The target is the 4Fe-4S-binding domain of NfuA, an iron-sulfur cluster biogenesis protein, here from Synergistales. The binder is a nanobody, a single antibody domain that reaches its target mostly through three loops, CDR1 to CDR3. Every structure and every effect described here is computed by a prediction model, not measured at the bench, so whether any of these designs really binds is unknown.

Target sequence: MNVMDSVNQLVESRIRPALQSHGGDIAVVSFDEDTGVLSASLQGACGTCPFAQETLRMQVEAVLKEQIPQVLSVVRV

Starting nanobody: DVQLVESGGGLVQAGGSLRVSCAASGRIDSNYSMGWFRQAPGKEREFVAAILWGIGITYYADSVKGRFTISRDSAKNTVYLQMNSLKPEDTAVYYCAARDLRLGGRYYEESAYAYWGQGTQVTVSS

Folding the sequences together gives this model.
Amino acid sequence: MNVMDSVNQLVESRIRPALQSHGGDIAVVSFDEDTGVLSASLQGACGTCPFAQETLRMQVEAVLKEQIPQVLSVVRV
Amino acid sequence: DVQLVESGGGLVQAGGSLRVSCAASGRIDSNYSMGWFRQAPGKEREFVAAILWGIGITYYADSVKGRFTISRDSAKNTVYLQMNSLKPEDTAVYYCAARDLRLGGRYYEESAYAYWGQGTQVTVSS
Repeated sequence: MNVMDSVNQLVESRIRPALQSHGGDIAVVSFDEDTGVLSASLQGACGTCPFAQETLRMQVEAVLKEQIPQVLSVVRV
Repeated sequence: DVQLVESGGGLVQAGGSLRVSCAASGRIDSNYSMGWFRQAPGKEREFVAAILWGIGITYYADSVKGRFTISRDSAKNTVYLQMNSLKPEDTAVYYCAARDLRLGGRYYEESAYAYWGQGTQVTVSS
């Protein structure tokens, strides 16, 4: 299973349901194998609030890094 | 600063259930992960469970999976650990801890947690 398959499986099984329970969502955009950077679009209950989006990003990043060693950071796009 | 106070410990027979609580003073927010650790006499403190405060994703030590459930109530600024099917080897002091996600670390590492409660004793009799 390649990195993007692992990311999509974790997102669909754990991350997206957690976000959707709070009125949010996530879309995985791309993964840069050279840098370990995953690009994702995040929607939260406070979608226009920059601080809320960054705390959401941090939590998503923590989940992905703990399960997928190739993911080194997550950036919002 | 965050101060954490555990409660709800006690004596319970094997096979029984107990819920411990951890009340936080000061506001816990989506920057934090909360955890429970435990320490039996003569042993090192070990990870039990953790929860991401914001999105609610949980983690468990293998030894407690299926028996323990961590949850939180953000309105009460409180995290809970529901312990079912208790065994004598679950006997320990249970500690609540808070990890600031901005500082990194792993959910199972004691060193990642900056704030700790005083602990609450759970004793499971055979």

Residues are numbered sequentially along each chain, not by an antibody scheme.

The starting design sits against helical parts of the target, with contacts running from R14 to A18 and from M58 to E66. In CDR2, the binder's I57 lies in a mostly greasy patch made by the target's R14, I15, A18 and V63. L52 and I55 rest against Q59, and the backbones of S30, G54 and I55 hydrogen-bond to that same residue. T58 makes a backbone hydrogen bond to R14. In CDR3, R99 forms a salt bridge with E66, Y107 leans on E66, L101 touches Q59, R102 touches M58, and the R106 side chain hydrogen-bonds to the backbone of K65.

Each round below tries one or more edits on the reference, meaning the best design so far.

## Round 1: Y59R, L101I, R106I

Three edits go in together. Y59, in CDR2, only grazes the target's R14, V63 and E66. In CDR3, L101 rests on Q59, and R106 hydrogen-bonds to the backbone of K65.

Y59R, L101I and R106I against the reference: predicted far worse. The reference stays as it is.

The model settles on no reliable placement for this variant, so there are no new contacts to read. R106I removes a side chain able to make the K65 hydrogen bond, which may contribute, but the three edits can't be separated.

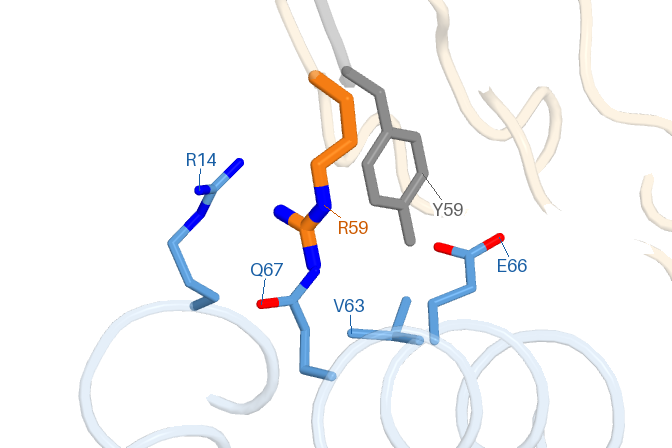
Close-up of Y59R near the target's R14, V63, E66 and Q67, with the old side chain gray, the new one orange and the target's residues blue. In every panel, a dashed line is a polar contact in that particular model; the description keeps to bonds found in a majority of the models.

## Round 2: L103T

L103 sits in CDR3 and has no lasting contact with the target. The edit swaps a greasy side chain for a smaller, polar one.

When introduced into this binder, L103T is predicted to have roughly no effect on binding to the target. It is not carried forward.

T103 makes no lasting contact either. Elsewhere, L52 loses its touch on Q59, apparently at little cost. The flat result is probably down to position: a side chain that doesn't meet the target has little to gain or lose there directly.

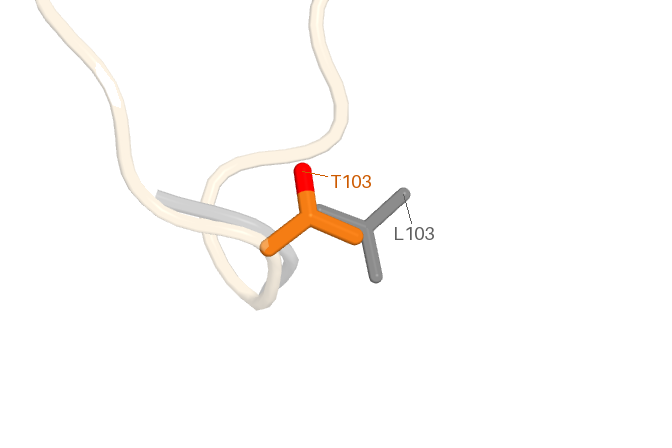
Close-up of L103T, where no target residue is close enough to be drawn.

## Round 3: I57L

I57, in CDR2, touches the target's R14, I15, A18 and V63. Leucine has the same atoms as isoleucine, branched differently.

The predicted affinity of the I57L variant for the target decreases. The reference keeps I57.

No dependable pose comes out for L57, so its contacts are unknown. Since leucine is about as greasy and as large, the likely problem is the shape of the side chain rather than its polarity.

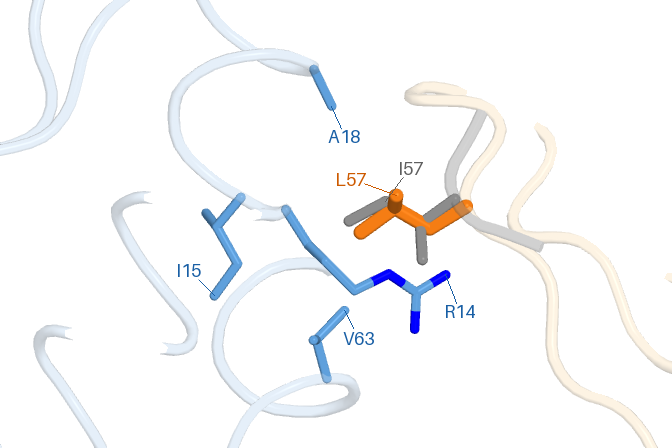
Close-up of I57L near the target's R14, I15, A18 and V63.

## Round 4: Y59E

Back to Y59 in CDR2, with its light contact to the target's R14, V63 and E66. This time the edit brings a negative charge between a positive and a negative target residue.

Carrying Y59E, the binder is predicted to be about unchanged in binding in relation to the reference. The edit is dropped.

E59 forms a salt bridge with R14, but it also lies close to the like charge of E66, and R106 loses its hydrogen bond to the K65 backbone. The attraction and the repulsion probably come close to cancelling.

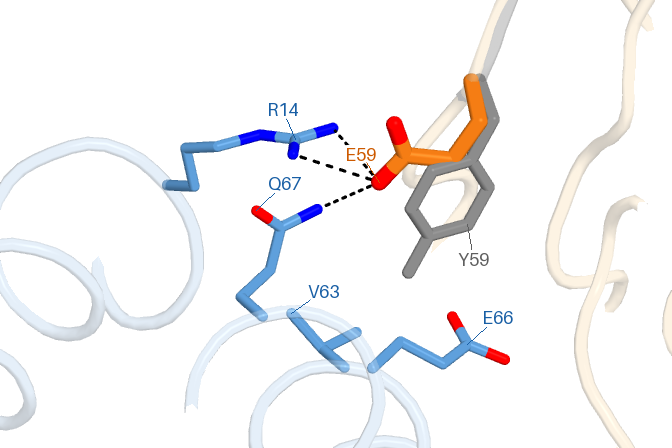
Close-up of Y59E near the target's R14, V63, E66 and Q67.

## Round 5: R106W

R106, in CDR3, hydrogen-bonds through its side chain to the backbone of the target's K65. Tryptophan replaces a flexible, charged side chain with a large aromatic one.

If this binder is edited by R106W, it is expected to bind the target less strongly. R106 stays in the reference.

The model gives no trustworthy position for W106. Round 4 loses the same K65 hydrogen bond without a clear penalty, so the bulk of tryptophan may matter more here than the missing bond.

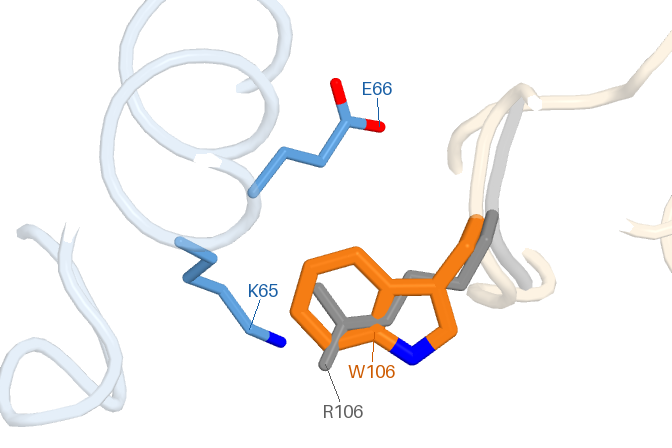
Close-up of R106W near the target's K65 and E66.

## Round 6: I55L, R106K, Y107H

Three edits again. I55, in CDR2, touches Q59 and hydrogen-bonds to it through its backbone. In CDR3, R106 reaches the K65 backbone and Y107 leans on E66.

I55L, R106K and Y107H against the reference: predicted better. All three are carried forward into a new reference.

L55 keeps both links to Q59 and adds L19. K106 now lies against E66, and H107 hydrogen-bonds to E66 through both backbone and side chain. N31 and L101 also gain contact with M58. Positive K106 beside negative E66 is a plausible help, though the gain belongs to the group and no single edit can claim it.

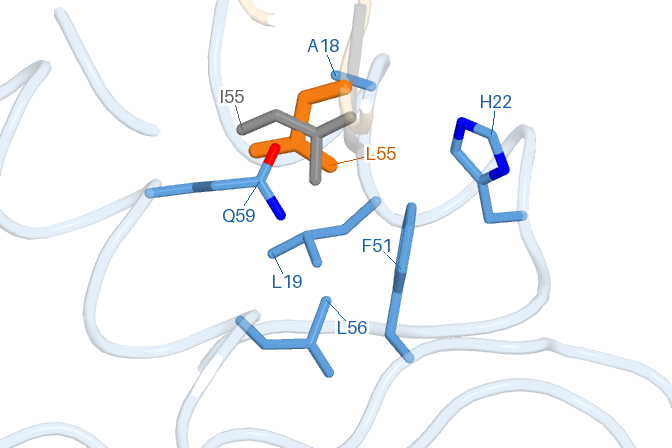
Close-up of I55L near the target's A18, L19, H22, F51, L56 and Q59.

## Round 7: R99K

R99, in CDR3, holds a salt bridge with the target's E66. Lysine keeps the positive charge on a differently shaped side chain.

When introduced into this binder, R99K is predicted to have about no effect on binding to the target. The reference keeps R99.

K99 makes no lasting contact with the target, and L101 loses its touch on M58. Y59, however, now rests against E66, which may offset part of the loss. In this setting, the model doesn't seem to depend heavily on the R99 salt bridge.

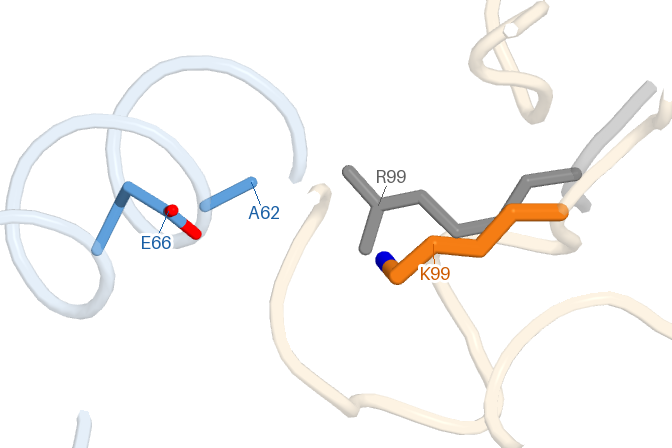
Close-up of R99K near the target's A62 and E66.

## Round 8: L55D, I57V, Y59F

All three edits fall in CDR2. L55 touches L19 and Q59 and makes a backbone hydrogen bond to Q59. I57 touches A18 and V63 in this reference, and Y59 has only faint contact with R14, V63 and E66.

The predicted affinity of the L55D, I57V, Y59F variant for the target decreases sharply. None of the edits is kept.

The variant has no reliable pose. Placing a charged aspartate where leucine meets greasy L19 is a likely source of trouble, but the round doesn't isolate it from the other two edits.

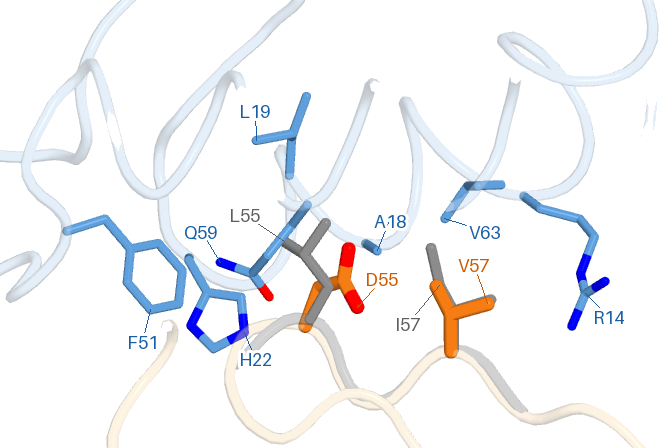
Close-up of L55D and I57V, laid onto the earlier design's pose, near the target's R14, A18, L19, H22, F51, Q59 and V63.

## Round 9: L101W

L101, in CDR3, touches M58 in the current reference. Tryptophan is much larger and offers a broad aromatic surface.

Carrying L101W, the binder is predicted to be impaired in binding in relation to the reference. L101 is retained.

W101 itself touches more of the target: M58, Q59 and A62. Meanwhile N31 loses M58, G54 loses its backbone hydrogen bond to Q59, and L55 loses L19. The extra bulk probably gains local contact at the expense of its neighbors.

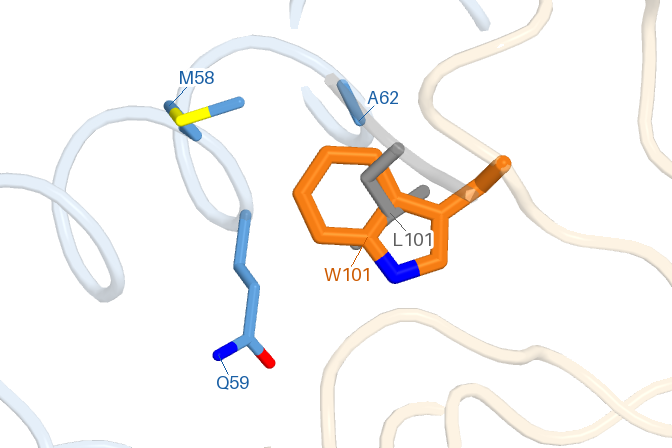
Close-up of L101W near the target's M58, Q59 and A62.

## Round 10: N31H, R99K, H107R

N31, in CDR1, touches M58. In CDR3, R99 forms the salt bridge with E66, and H107 hydrogen-bonds to E66 through both its backbone and its side chain.

If this binder is edited by N31H, R99K and H107R together, it is expected to bind the target less strongly. The reference is unchanged.

No clear pose emerges. R99K alone is about neutral in round 7, so N31H, H107R or the combination is the likelier cause. The prediction can't say which.

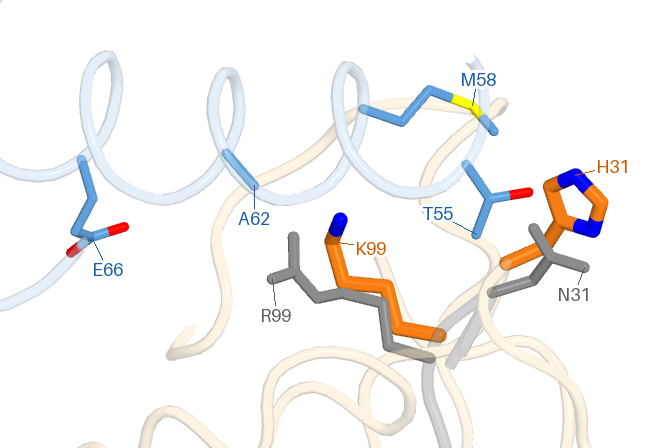
Close-up of N31H and R99K near the target's T55, M58, A62 and E66.

## Round 11: L101V

L101 is edited again, now toward a smaller side chain that is still greasy. In the reference it touches M58.

L101V against the reference: predicted better. V101 is carried forward.

V101 touches A62 instead of M58, and K106 gains a side-chain hydrogen bond to the backbone of E66. G54 loses its backbone hydrogen bond to Q59. A compact greasy residue probably suits small A62 while leaving room for the rest of CDR3.

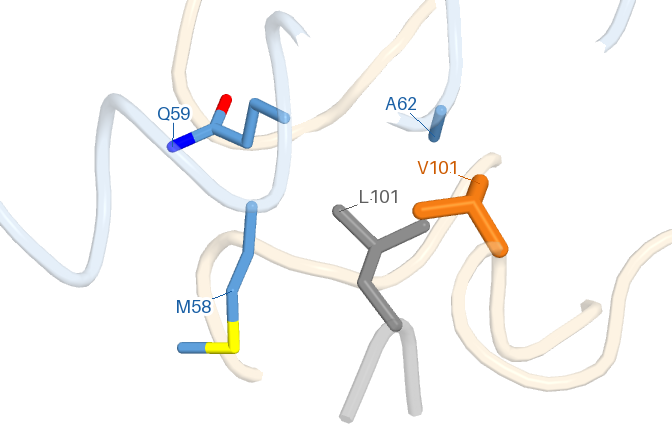
Close-up of L101V near the target's M58, Q59 and A62.

## Round 12: L52P, Y59N, K106L

L52, in CDR2, touches Q59, and Y59, also in CDR2, rests on R14. K106, in CDR3, lies against E66 and hydrogen-bonds to its backbone.

When introduced into this binder, L52P, Y59N and K106L together are predicted to strongly impair binding to the target. None is carried forward.

The model finds no dependable pose. K106L gives up a positive charge beside negative E66, a reasonable suspect, but the blame can't be divided among the three edits.

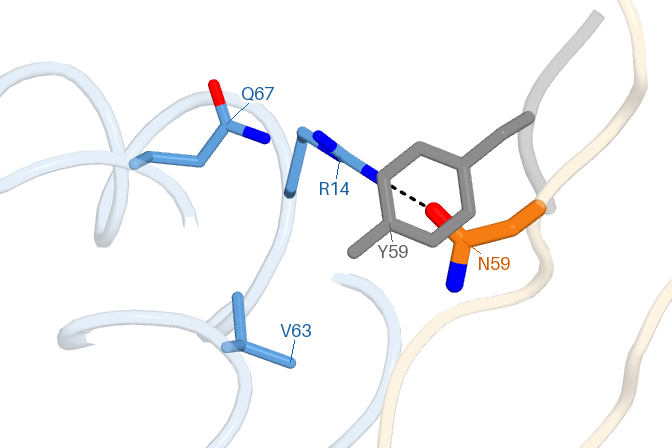
Close-up of Y59N near the target's R14, V63 and Q67.

## Round 13: L52I

L52, in CDR2, touches the target's Q59. Isoleucine keeps the size and greasiness but branches closer to the backbone.

The predicted affinity of the L52I variant for the target increases. I52 joins the reference.

I52 makes the same kind of contact with Q59 as leucine did. The listed contacts don't explain the gain.

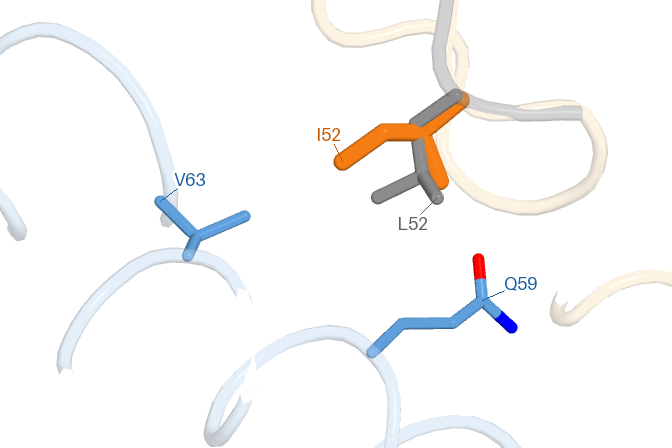
Close-up of L52I near the target's Q59 and V63.

## Round 14: G105K

G105, in CDR3, only skims the target's E66. Lysine adds a long, positively charged side chain near a negative residue.

Carrying G105K, the binder is predicted to be about unchanged in binding in relation to the reference. G105 stays.

K105 has the same faint contact with E66 and forms no salt bridge. Opposite charge alone apparently isn't enough when the side chain doesn't engage its partner.

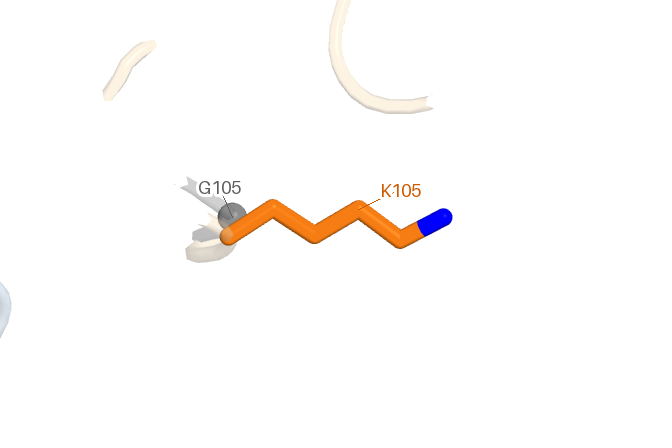
Close-up of G105K, where no target residue is close enough to be drawn.

## Round 15: G54T, L55T, H107K

In CDR2, G54 makes a backbone hydrogen bond to H22. L55 touches A18, L19, L56 and Q59, with backbone hydrogen bonds to H22 and Q59. H107, in CDR3, touches E66 and hydrogen-bonds to it through backbone and side chain.

If this binder is edited by G54T, L55T and H107K together, it is expected to bind the target far less strongly. All three edits are dropped.

There is no reliable pose to inspect. L55T trades a greasy side chain for a smaller, polar one in a largely greasy patch, which probably hurts, but its share of the loss is unknown.

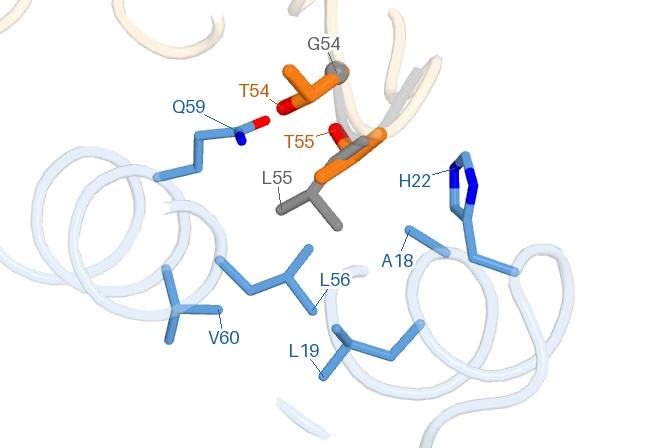
Close-up of L55T and G54T, laid onto the earlier design's pose, near the target's A18, L19, H22, L56, Q59 and V60.

## Round 16: T58P

T58, in CDR2, hydrogen-bonds to the target's R14 through its backbone. Proline puts a rigid ring at this position.

T58P against the reference: predicted worse. T58 is kept.

P58 retains the backbone hydrogen bond to R14. The changes are next door: L55 loses its backbone hydrogen bond to H22, and I57 loses R14 and I15. Those lost neighboring contacts are the likely reason.

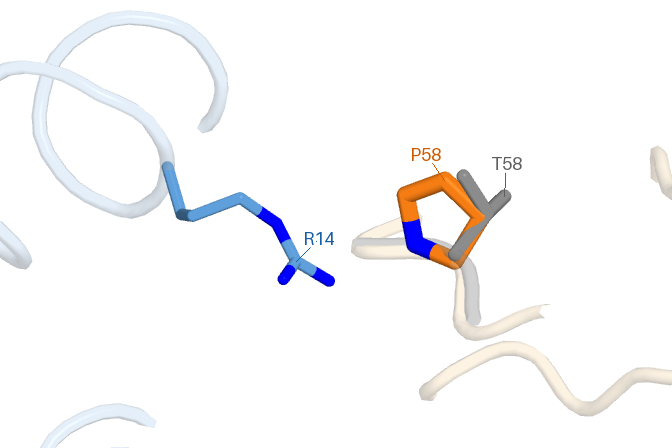
Close-up of T58P near the target's R14.

## Round 17: L55F

L55, in CDR2, touches A18, L19, L56 and Q59, and its backbone hydrogen-bonds to H22 and Q59. Phenylalanine stays greasy but is larger and aromatic.

When introduced into this binder, L55F is predicted to severely impair binding to the target. L55 remains.

F55 keeps all four side-chain contacts and adds V60 and V63. Its backbone loses the hydrogen bond to H22, though, and I57 loses I15. The larger ring probably disturbs a fit that leucine allows.

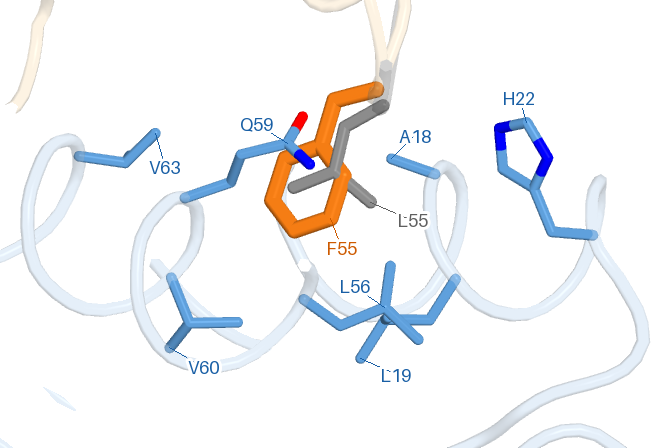
Close-up of L55F near the target's A18, L19, H22, L56, Q59, V60 and V63.

## The final design

The best design is the reference set in round 13. It carries I55L, R106K, Y107H, L101V and L52I, and is predicted to bind far better than the starting design.

Final nanobody: DVQLVESGGGLVQAGGSLRVSCAASGRIDSNYSMGWFRQAPGKEREFVAAIIWGLGITYYADSVKGRFTISRDSAKNTVYLQMNSLKPEDTAVYYCAARDVRLGGKHYEESAYAYWGQGTQVTVSS

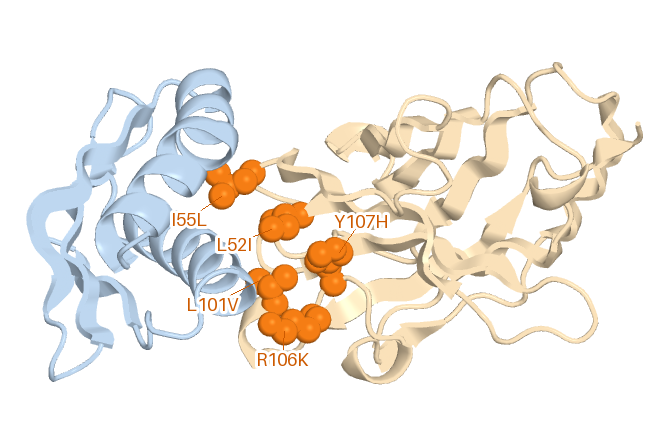
The whole final complex, with the target pale blue, the binder pale orange and the side chains that differ from the start shown as orange spheres.

## What this target wants from a binder

The predictions favor a CDR2 that places medium-sized greasy side chains on the target's helices. Position 55 favors leucine, against A18, L19, L56 and Q59. Phenylalanine is far worse there on its own, while aspartate and threonine appear only in groups that fail. Position 57 favors isoleucine, against R14, I15 and A18; leucine is worse, and valine is tested only in company. Position 52 favors isoleucine over leucine, for reasons the contacts don't show. T58 is better left alone than turned into proline, even though its own hydrogen bond survives that edit.

In CDR3, E66 is the main polar anchor. The best design meets it with R99, K106 and H107. Lysine at 106 fits the charge, but it arrives with two other edits, as does H107, so their separate worth is open. Tryptophan at 106 is worse. R99 looks replaceable by lysine, at least in the one background where that edit is tried alone. At 101, small and greasy works best: valine beats leucine, and tryptophan does worse despite touching more of the target.

The broader lesson is to judge an edit by the whole interface. Larger side chains at 55 and 101 gain contacts of their own while neighbors lose theirs, and both are predicted to weaken binding. Added charge also needs a real partner: G105K near E66 changes little, and Y59E pairs with R14 but sits close to E66's like charge.